User: The target is a bacterial pleckstrin homology domain-containing protein from Bacillales, possibly just one domain of it, and the binder is a nanobody.

Target: MKWIAEMPYYKVGREIIGNEQITVIDERFIHLYADKITTRYHEFLIRELFDISYRHLGSTEGFLYLHTKHGIFSFSIKTDPTGFIKVVRAAINKKHEQH

Starting nanobody: QVQLVESGGGLVQAGGSLRLSCTASGRVFSIEFMAWFRQAPGKEREFLATVSAADDRTYYMDSVKGRFTISRDKGKNTVYLQMDSLKPEDTAVYYCTAVIFYGTPHQYWGQGTQVTVSS

In silico complex, binder last:
């Protein structure tokens, strides 16, 4: 299955290697398909999404928010999400134009 | 460190109205969003409505759109849910939630307030 758009995000984790706890950066992706959006651990139907938004922290750093019927999900990002947000909002609006 | 306290629940007849409020207190630095969820017995918690603190954009679940109105008072860190045309199916515990930014976004939940709609 081919995705329409991709947005990289990351997760900061901790692992025990030997006797020490270290910080691990795990790079992940949000993928937009025609009828759904997927993350590492979640899949949302587009009809279950109400909005996508972004809190800017630095030049390209920030948090991306998915507003869904199941809750608000946040994702740490390091790249400009403007294009991704635009495409996702268009997909949401298209699905929500049905009577 | 942050507490959300809901109020305004109670017993109401079908067709009636209630106004819920939820106040965030404690270390409330920057609210990103406030929202309402509900949970009926034996069912999963469901989203109802949210409001963005930045621009007051609102979003509603279709089942409550037109009957419920979310709003906030910026000066009091308070969100409201005006519930009109209540139905017995609206009987549930109503939970307030907020996403508050403090270095990273953190989500907090209230303890809930019971709403019972009699036929």
């Amino acid at each position: 299955m081919k995705w329409i758009a991709e947005m990289p995000y990351y997760k900061v984790g901790r692992e025990i290697i030997g006797n020490e706890q270290i910080t691990v950066i795990d790079e992940r992706f949000i993928h937009l398909y025609a009828d759904k959006i997927t993350t590492r651990y979640h899949e949302f139907l587009i009809r279950e999404l109400f909005d996508i938004s972004y809190r800017h922290l630095g030049s390209t750093e920030g948090f991306l928010y998915l507003h869904t019927k199941h809750g608000i999900f946040s994702f740490s990002i390091k790249t400009d999400p403007t294009g991704f947000i635009k495409v996702v909002r268009a997909a949401i609006n298209k699905k929500h134009e049905q009577h | 460190q942050v507490q959300l306290v809901e109020s305004g629940g109670g017993l109401v007849q079908a067709g009636g109205s209630l106004r819920l409020s939820c106040t965030a207190s404690g270390r409330v630095f920057s609210i990103e969003f406030m929202a309402w969820f509900r949970q009926a017995p034996g069912k999963e918690r469901e989203f109802l409505a949210t409001v963005s603190a930045a621009d007051d954009r609102t979003y509603y679940m279709d089942s409550v759109k037109g009957r419920f109105t979310i709003s906030r008072d910026k000066g009091k860190n308070t969100v409201y849910l005006q519930m009109d045309s209540l139905k017995p199916e609206d009987t549930a515990v109503y939970y307030c939630t907020a996403v508050i930014f403090y270095g990273t976004p953190h989500q907090y939940w209230g303890q809930g307030t019971q709403v019972t709609v009699s036929s």

Where does the nanobody sit?

Reply: It lies across target strands bearing F50, D51, R55, F63, Y65, H67 and I72, and reaches the loop from K69 to G71. All structures and binding outcomes here are predictions, with no measurements behind them. Numbering is sequential along each chain, without an antibody scheme.

User: What does T104Q do in the nanobody's CDR3?

Reply: T104Q leaves predicted binding about the same. Glutamine rests against target F63 as threonine does, so the longer side chain finds no new partner. The starting design remains the running best, and each mutant builds on the running best of the moment.

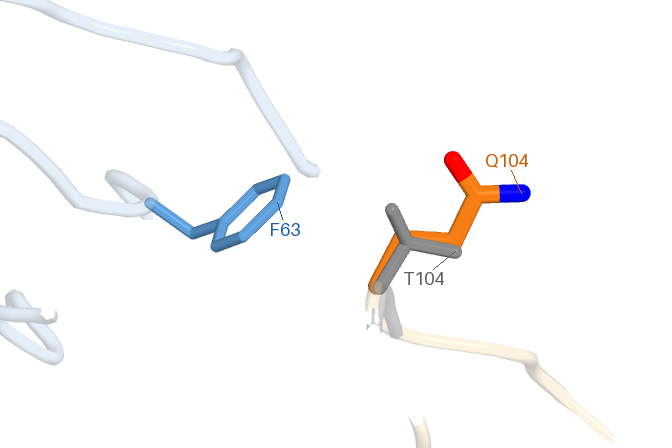
T104Q is shown beside target F63, with the old side chain gray, the new one orange and the target blue. Throughout, dashed lines are the polar contacts of just the one model drawn; only those that persist from model to model count as bonds in the text.

User: And P105E, next door?

Reply: P105E is predicted to weaken binding. Proline lies against target F63 and Y65, an aromatic surface that probably suits a carboxylate poorly. The mutant cannot be placed reliably, so its own contacts are unknown.

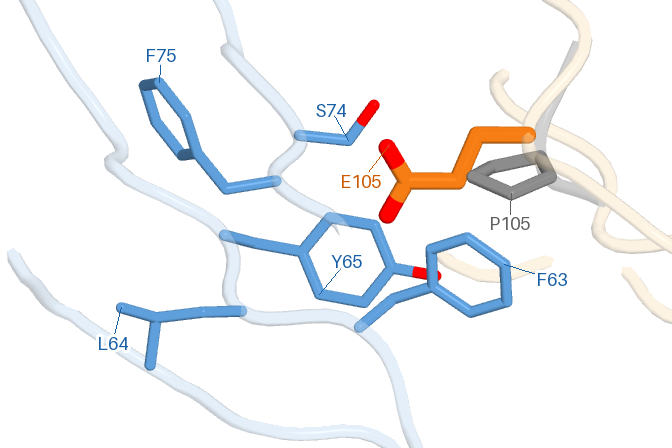
P105E is overlaid on the earlier pose near target F63, Y65 and S74.

User: How about S30K+F33L+R57Y+F101A?

Reply: This mutant is a poorer predicted binder. Originally, binder S30 hydrogen-bonds to target R55, binder R57 pairs with target D51, and both phenylalanines cover the strands. With no dependable new structure and four mutations together, none can be singled out.

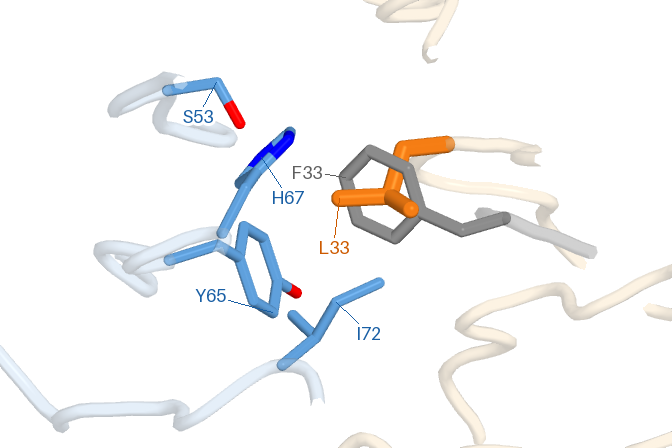
F33L is shown with target Y65, H67 and I72.

User: What about T104V?

Reply: The predicted effect of T104V is neutral. Valine swaps threonine's hydroxyl for a methyl and still meets target F63, suggesting that the hydroxyl contributes little.

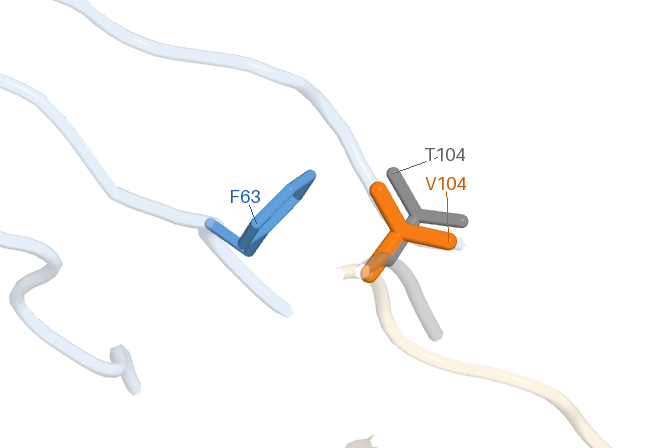
T104V appears beside target F63.

User: What happens with E32L+T50P+F101L+G103T?

Reply: The combination is computed to be unfavorable, and its placement is uncertain. Leucine cannot reproduce binder E32's salt bridge to target R55 or its hydrogen bond to target Y65. Binder T50 and G103 only graze the target, but adding proline or removing glycine could strain the backbone. F101L also alters a packing residue, so the cause stays open.

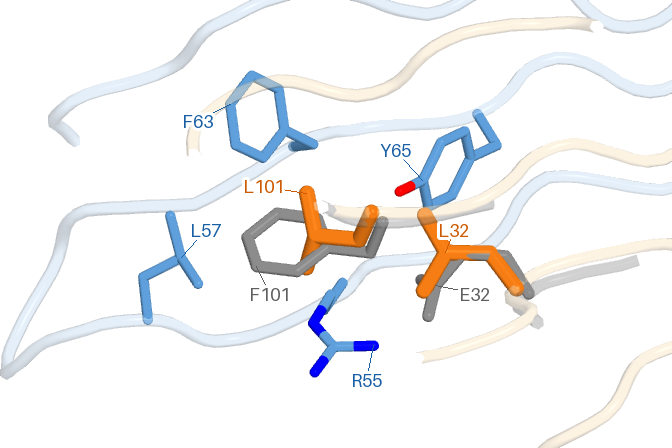
F101L and E32L are overlaid on the earlier pose near target R55, L57, F63 and Y65.

User: And T104G?

Reply: T104G is expected to bind about as well as the running best. Most contact with target F63 disappears along with the side chain, so that contact seems dispensable.

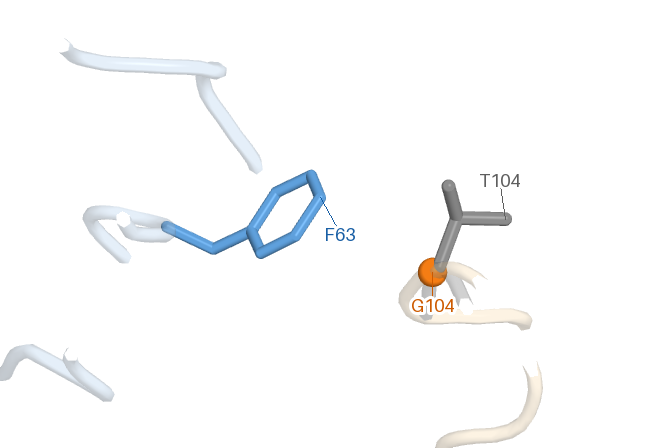
T104G is shown next to target F63.

User: How does P105I fare?

Reply: P105I has a negative predicted effect, with no trustworthy pose. Isoleucine is nonpolar, so hydrophobicity alone seems insufficient against target F63 and Y65. Proline's compact ring or its restraint on CDR3 may be what matters.

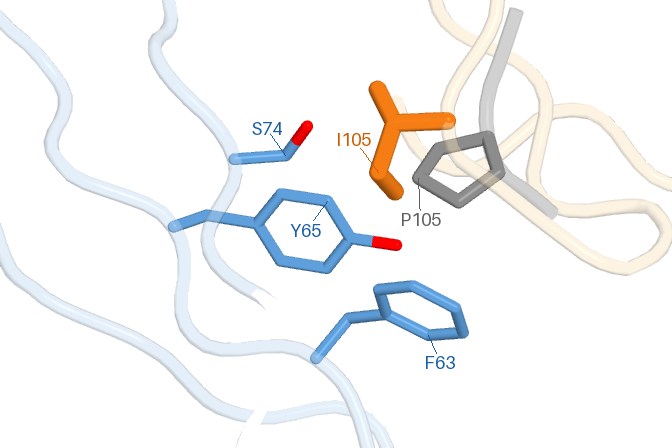
P105I is overlaid on the earlier pose beside target F63, Y65 and S74.

User: What does E32F do in CDR1?

Reply: E32F is expected to give a weaker binder. Where the ring would sit is unresolved, but it offers neither a charge for target R55 nor glutamate's hydrogen bond to target Y65. This single mutation suggests that those polar links matter.

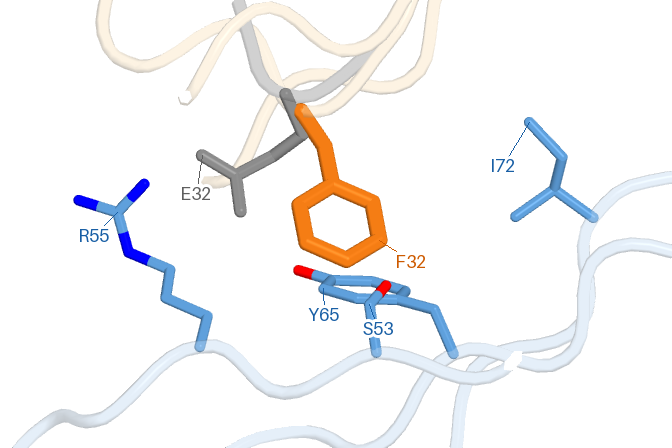
E32F is overlaid on the earlier pose near target R55 and Y65.

User: And E32R+F33M+Y59A+F101R?

Reply: Together they are predicted to weaken binding, and no clear arrangement emerges. Two residues that contact target R55 become arginines, which may repel it, and three aromatic rings leave the interface. Their separate costs are unknown.

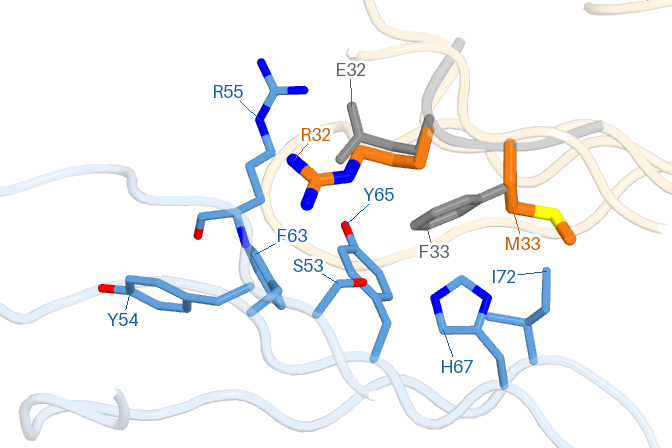
F33M and E32R are overlaid on the earlier pose among target R55, Y65, H67 and I72.

User: What about F101I in CDR3?

Reply: F101I is predicted to strengthen binding and becomes the running best. Phenylalanine touches target R55, L57 and F63, whereas isoleucine keeps only F63. A smaller, branched side chain may suit the loop, but the contacts alone do not explain the gain.

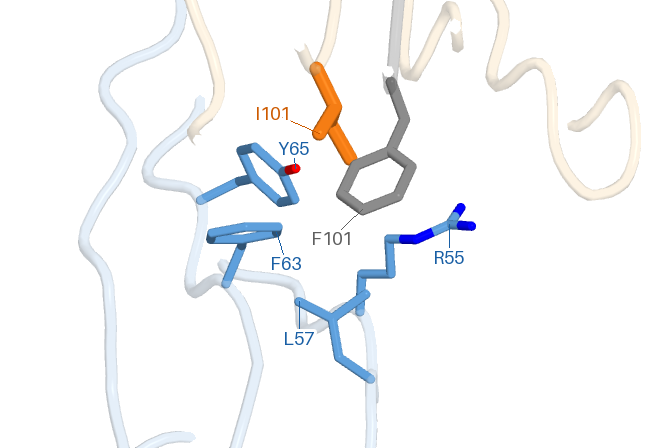
F101I is shown with target R55, L57, F63 and Y65.

User: From there, what does I101T+T104V+P105A+Q107R do?

Reply: It gives a far poorer predicted binder, without a reliable pose. Binder I101 and P105 both lean on target F63, so making one polar and trimming the other may undermine that patch. Binder T104 and Q107 only brush the target, although their mutations cannot be cleared of blame.

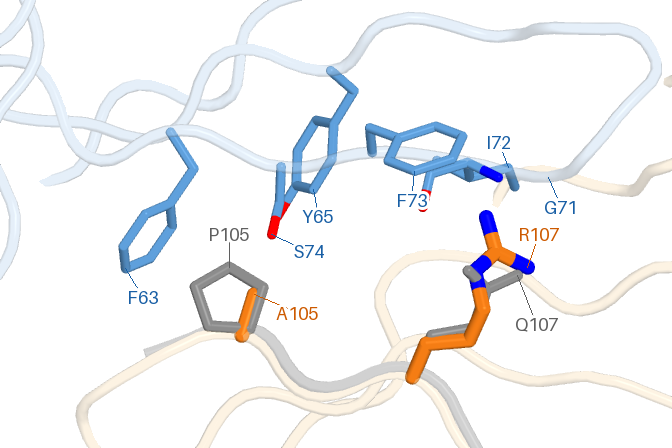
Q107R and P105A are overlaid on the earlier pose near target F63, Y65, I72 and S74.

User: And Y59N+V99A+T104H+P105Q?

Reply: The predicted effect is strongly negative. In the running best, Y59 meets target F50, V99 meets target I72, and P105 covers target F63, Y65 and S74. Smaller or more polar replacements plausibly erode this packing, though the mutant's geometry is uncertain.

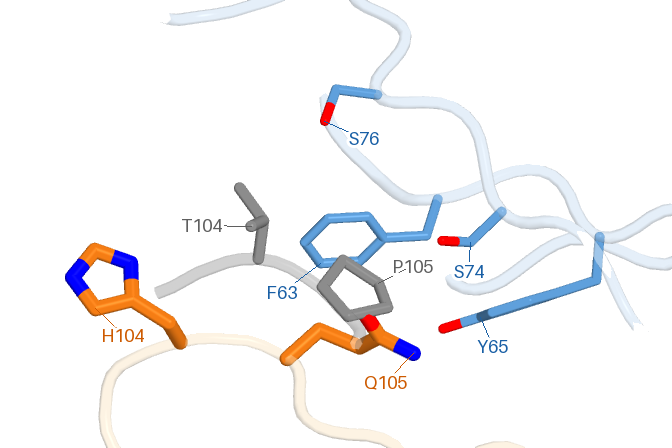
P105Q and T104H appear with target F63, Y65, S74 and S76.

User: What does Y59W do in CDR2?

Reply: Y59W is expected to make a much stronger binder, and it joins F101I in the running best. In this background tyrosine packs only against target F50, while tryptophan spans F50, D51 and H67. Binder T50 also settles against target I72, and binder R57 regains its salt bridge with target D51. The broader ring probably fills this area better and helps seat CDR2.

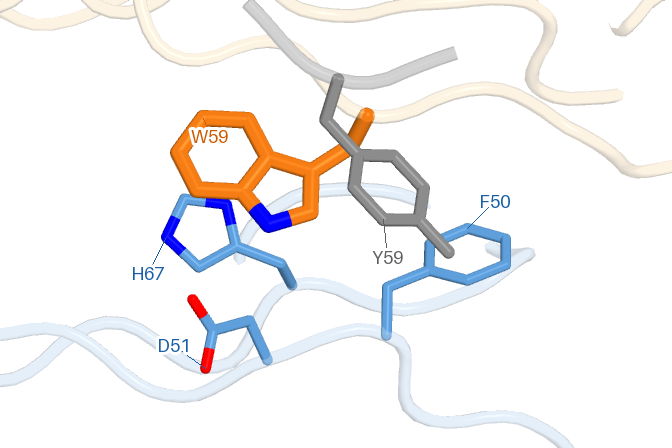
Y59W is shown with target F50, D51 and H67.

User: How about T50S+R57K+T104E+Q107H?

Reply: This set is computed to be favorable, and all four mutations carry forward. Binder K57 keeps the salt bridge to target D51 without arginine's close approach to target R89, which may ease repulsion. Binder S50, E104 and H107 make only glancing contacts, and packing against target G71 passes from framework F37 to F47. No single mutation can take the credit.

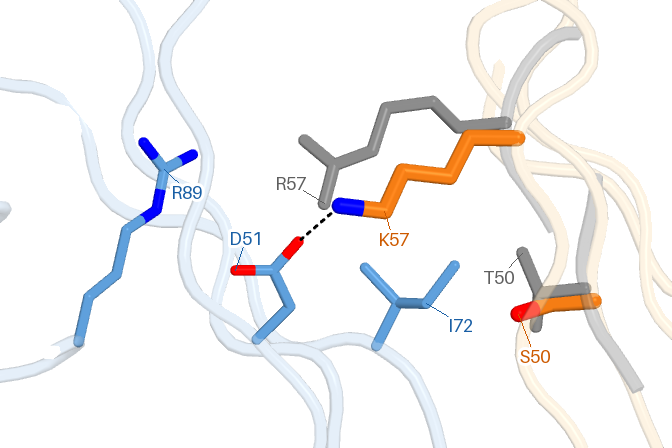
R57K and T50S appear with target D51, I72 and R89.

User: What about P105F?

Reply: P105F is a poorer predicted binder than the running best. Phenylalanine retains target F63, Y65 and S74 and adds F75, while binder W59 gains a hydrogen bond to target D51. These added contacts do not account for the loss, which again hints at a role for proline's shape or rigidity.

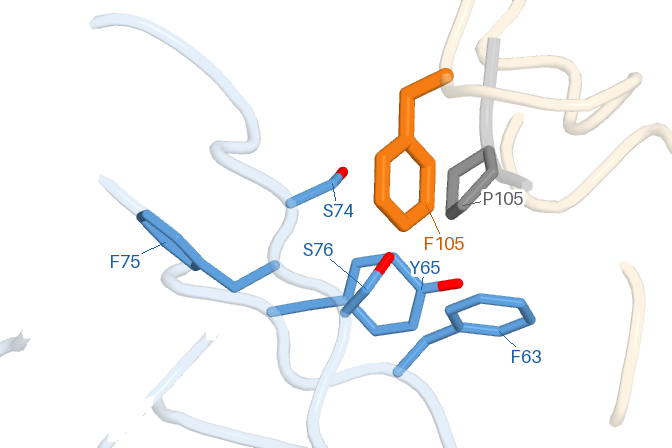
P105F is shown with target F63, Y65, S74 and F75.

User: And I101D?

Reply: I101D is predicted to weaken binding greatly. Isoleucine's packing against target F63 vanishes, and aspartate merely skims target S74. A short, charged side chain probably prefers water to that aromatic surface.

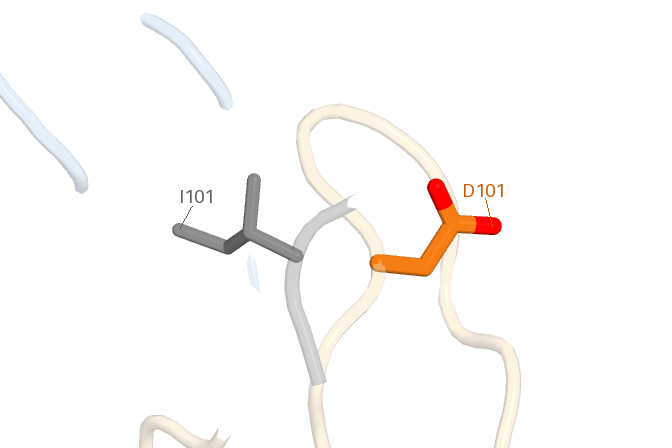
I101D is shown with the old binder laid onto the new pose.

User: What does F33W do?

Reply: F33W is computed to be highly unfavorable. Both rings contact target Y65, H67 and I72, and the mutant even adds packing from binder I101 to target R55 and from binder E104 to target F63. The contacts leave the result unexplained, though the bulkier ring may fit awkwardly.

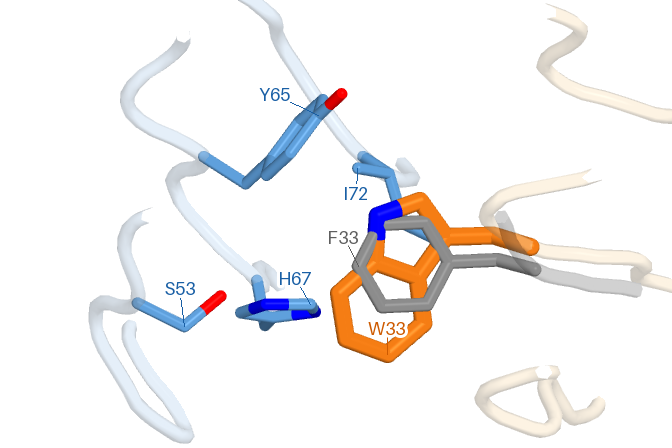
F33W appears among target S53, Y65, H67 and I72.

User: How does F33L+W59D+G103A+P105L fare?

Reply: It is expected to be a much weaker binder and cannot be positioned with confidence. W59D replaces the ring covering target F50, D51 and H67 with an acid that D51 may repel. Binder F33 and P105, both against target Y65, change too, so the damage may be shared.

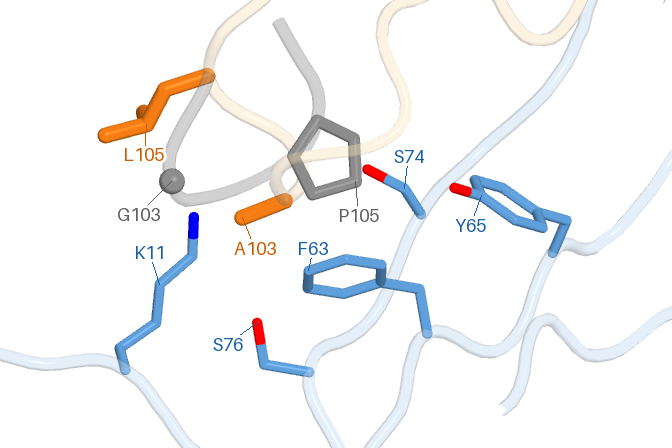
P105L and G103A are overlaid on the earlier pose near target F63, Y65 and S74.

User: And E32R+F33R+K57T+H107I?

Reply: The predicted effect is sharply negative, with no settled pose. The mutant removes the binder's salt-bridge partners for target R55 and D51, and puts a charge where binder F33 meets target Y65, H67 and I72. Any of these could contribute.

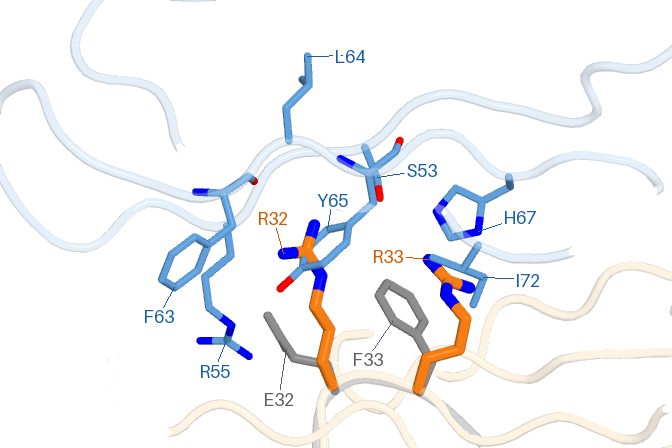
F33R and E32R are overlaid on the earlier pose near target R55, Y65, H67 and I72.

User: Which design is best overall?

Reply: The design carrying T50S+R57K+Y59W+F101I+T104E+Q107H is a far better predicted binder than the start, and its interface is modelled with confidence.

Final nanobody: QVQLVESGGGLVQAGGSLRLSCTASGRVFSIEFMAWFRQAPGKEREFLASVSAADDKTWYMDSVKGRFTISRDKGKNTVYLQMDSLKPEDTAVYYCTAVIIYGEPHHYWGQGTQVTVSS

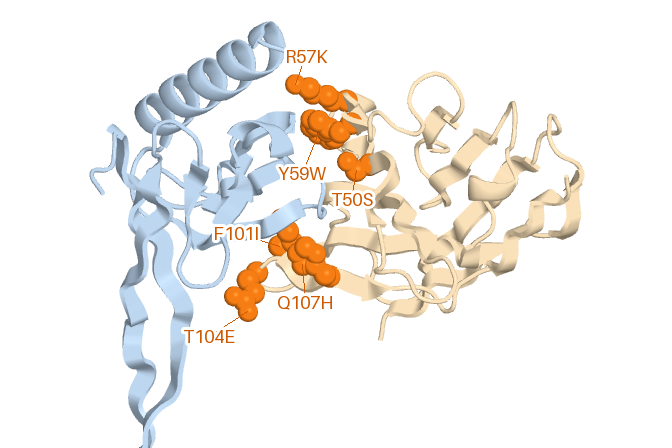
The final complex shows the target in pale blue and the binder in pale orange, with side chains that differ from the start as orange spheres.

User: What does this target want from a binder?

Reply: The predictions favor well-fitted nonpolar packing flanked by complementary charges. On the binder, that means phenylalanine at 33 against target Y65, H67 and I72, and tryptophan at 59 across target F50, D51 and H67. Around target F63, they favor isoleucine at 101 and proline at 105. Binder E32 pairs with target R55 and hydrogen-bonds to Y65, while binder K57 pairs with target D51, although lysine's benefit is never isolated. Framework F37, F47 and M61 contact the target's loop, but no mutant tests them.

Binder position 104 tolerates varied side chains. Elsewhere, the predictions argue against losing the acid at 32, putting aspartate at 101, replacing P105 or enlarging F33 to tryptophan. Extra contacts alone are a poor guide, since a larger ring improves predicted binding at 59 but worsens it at 33 and 105.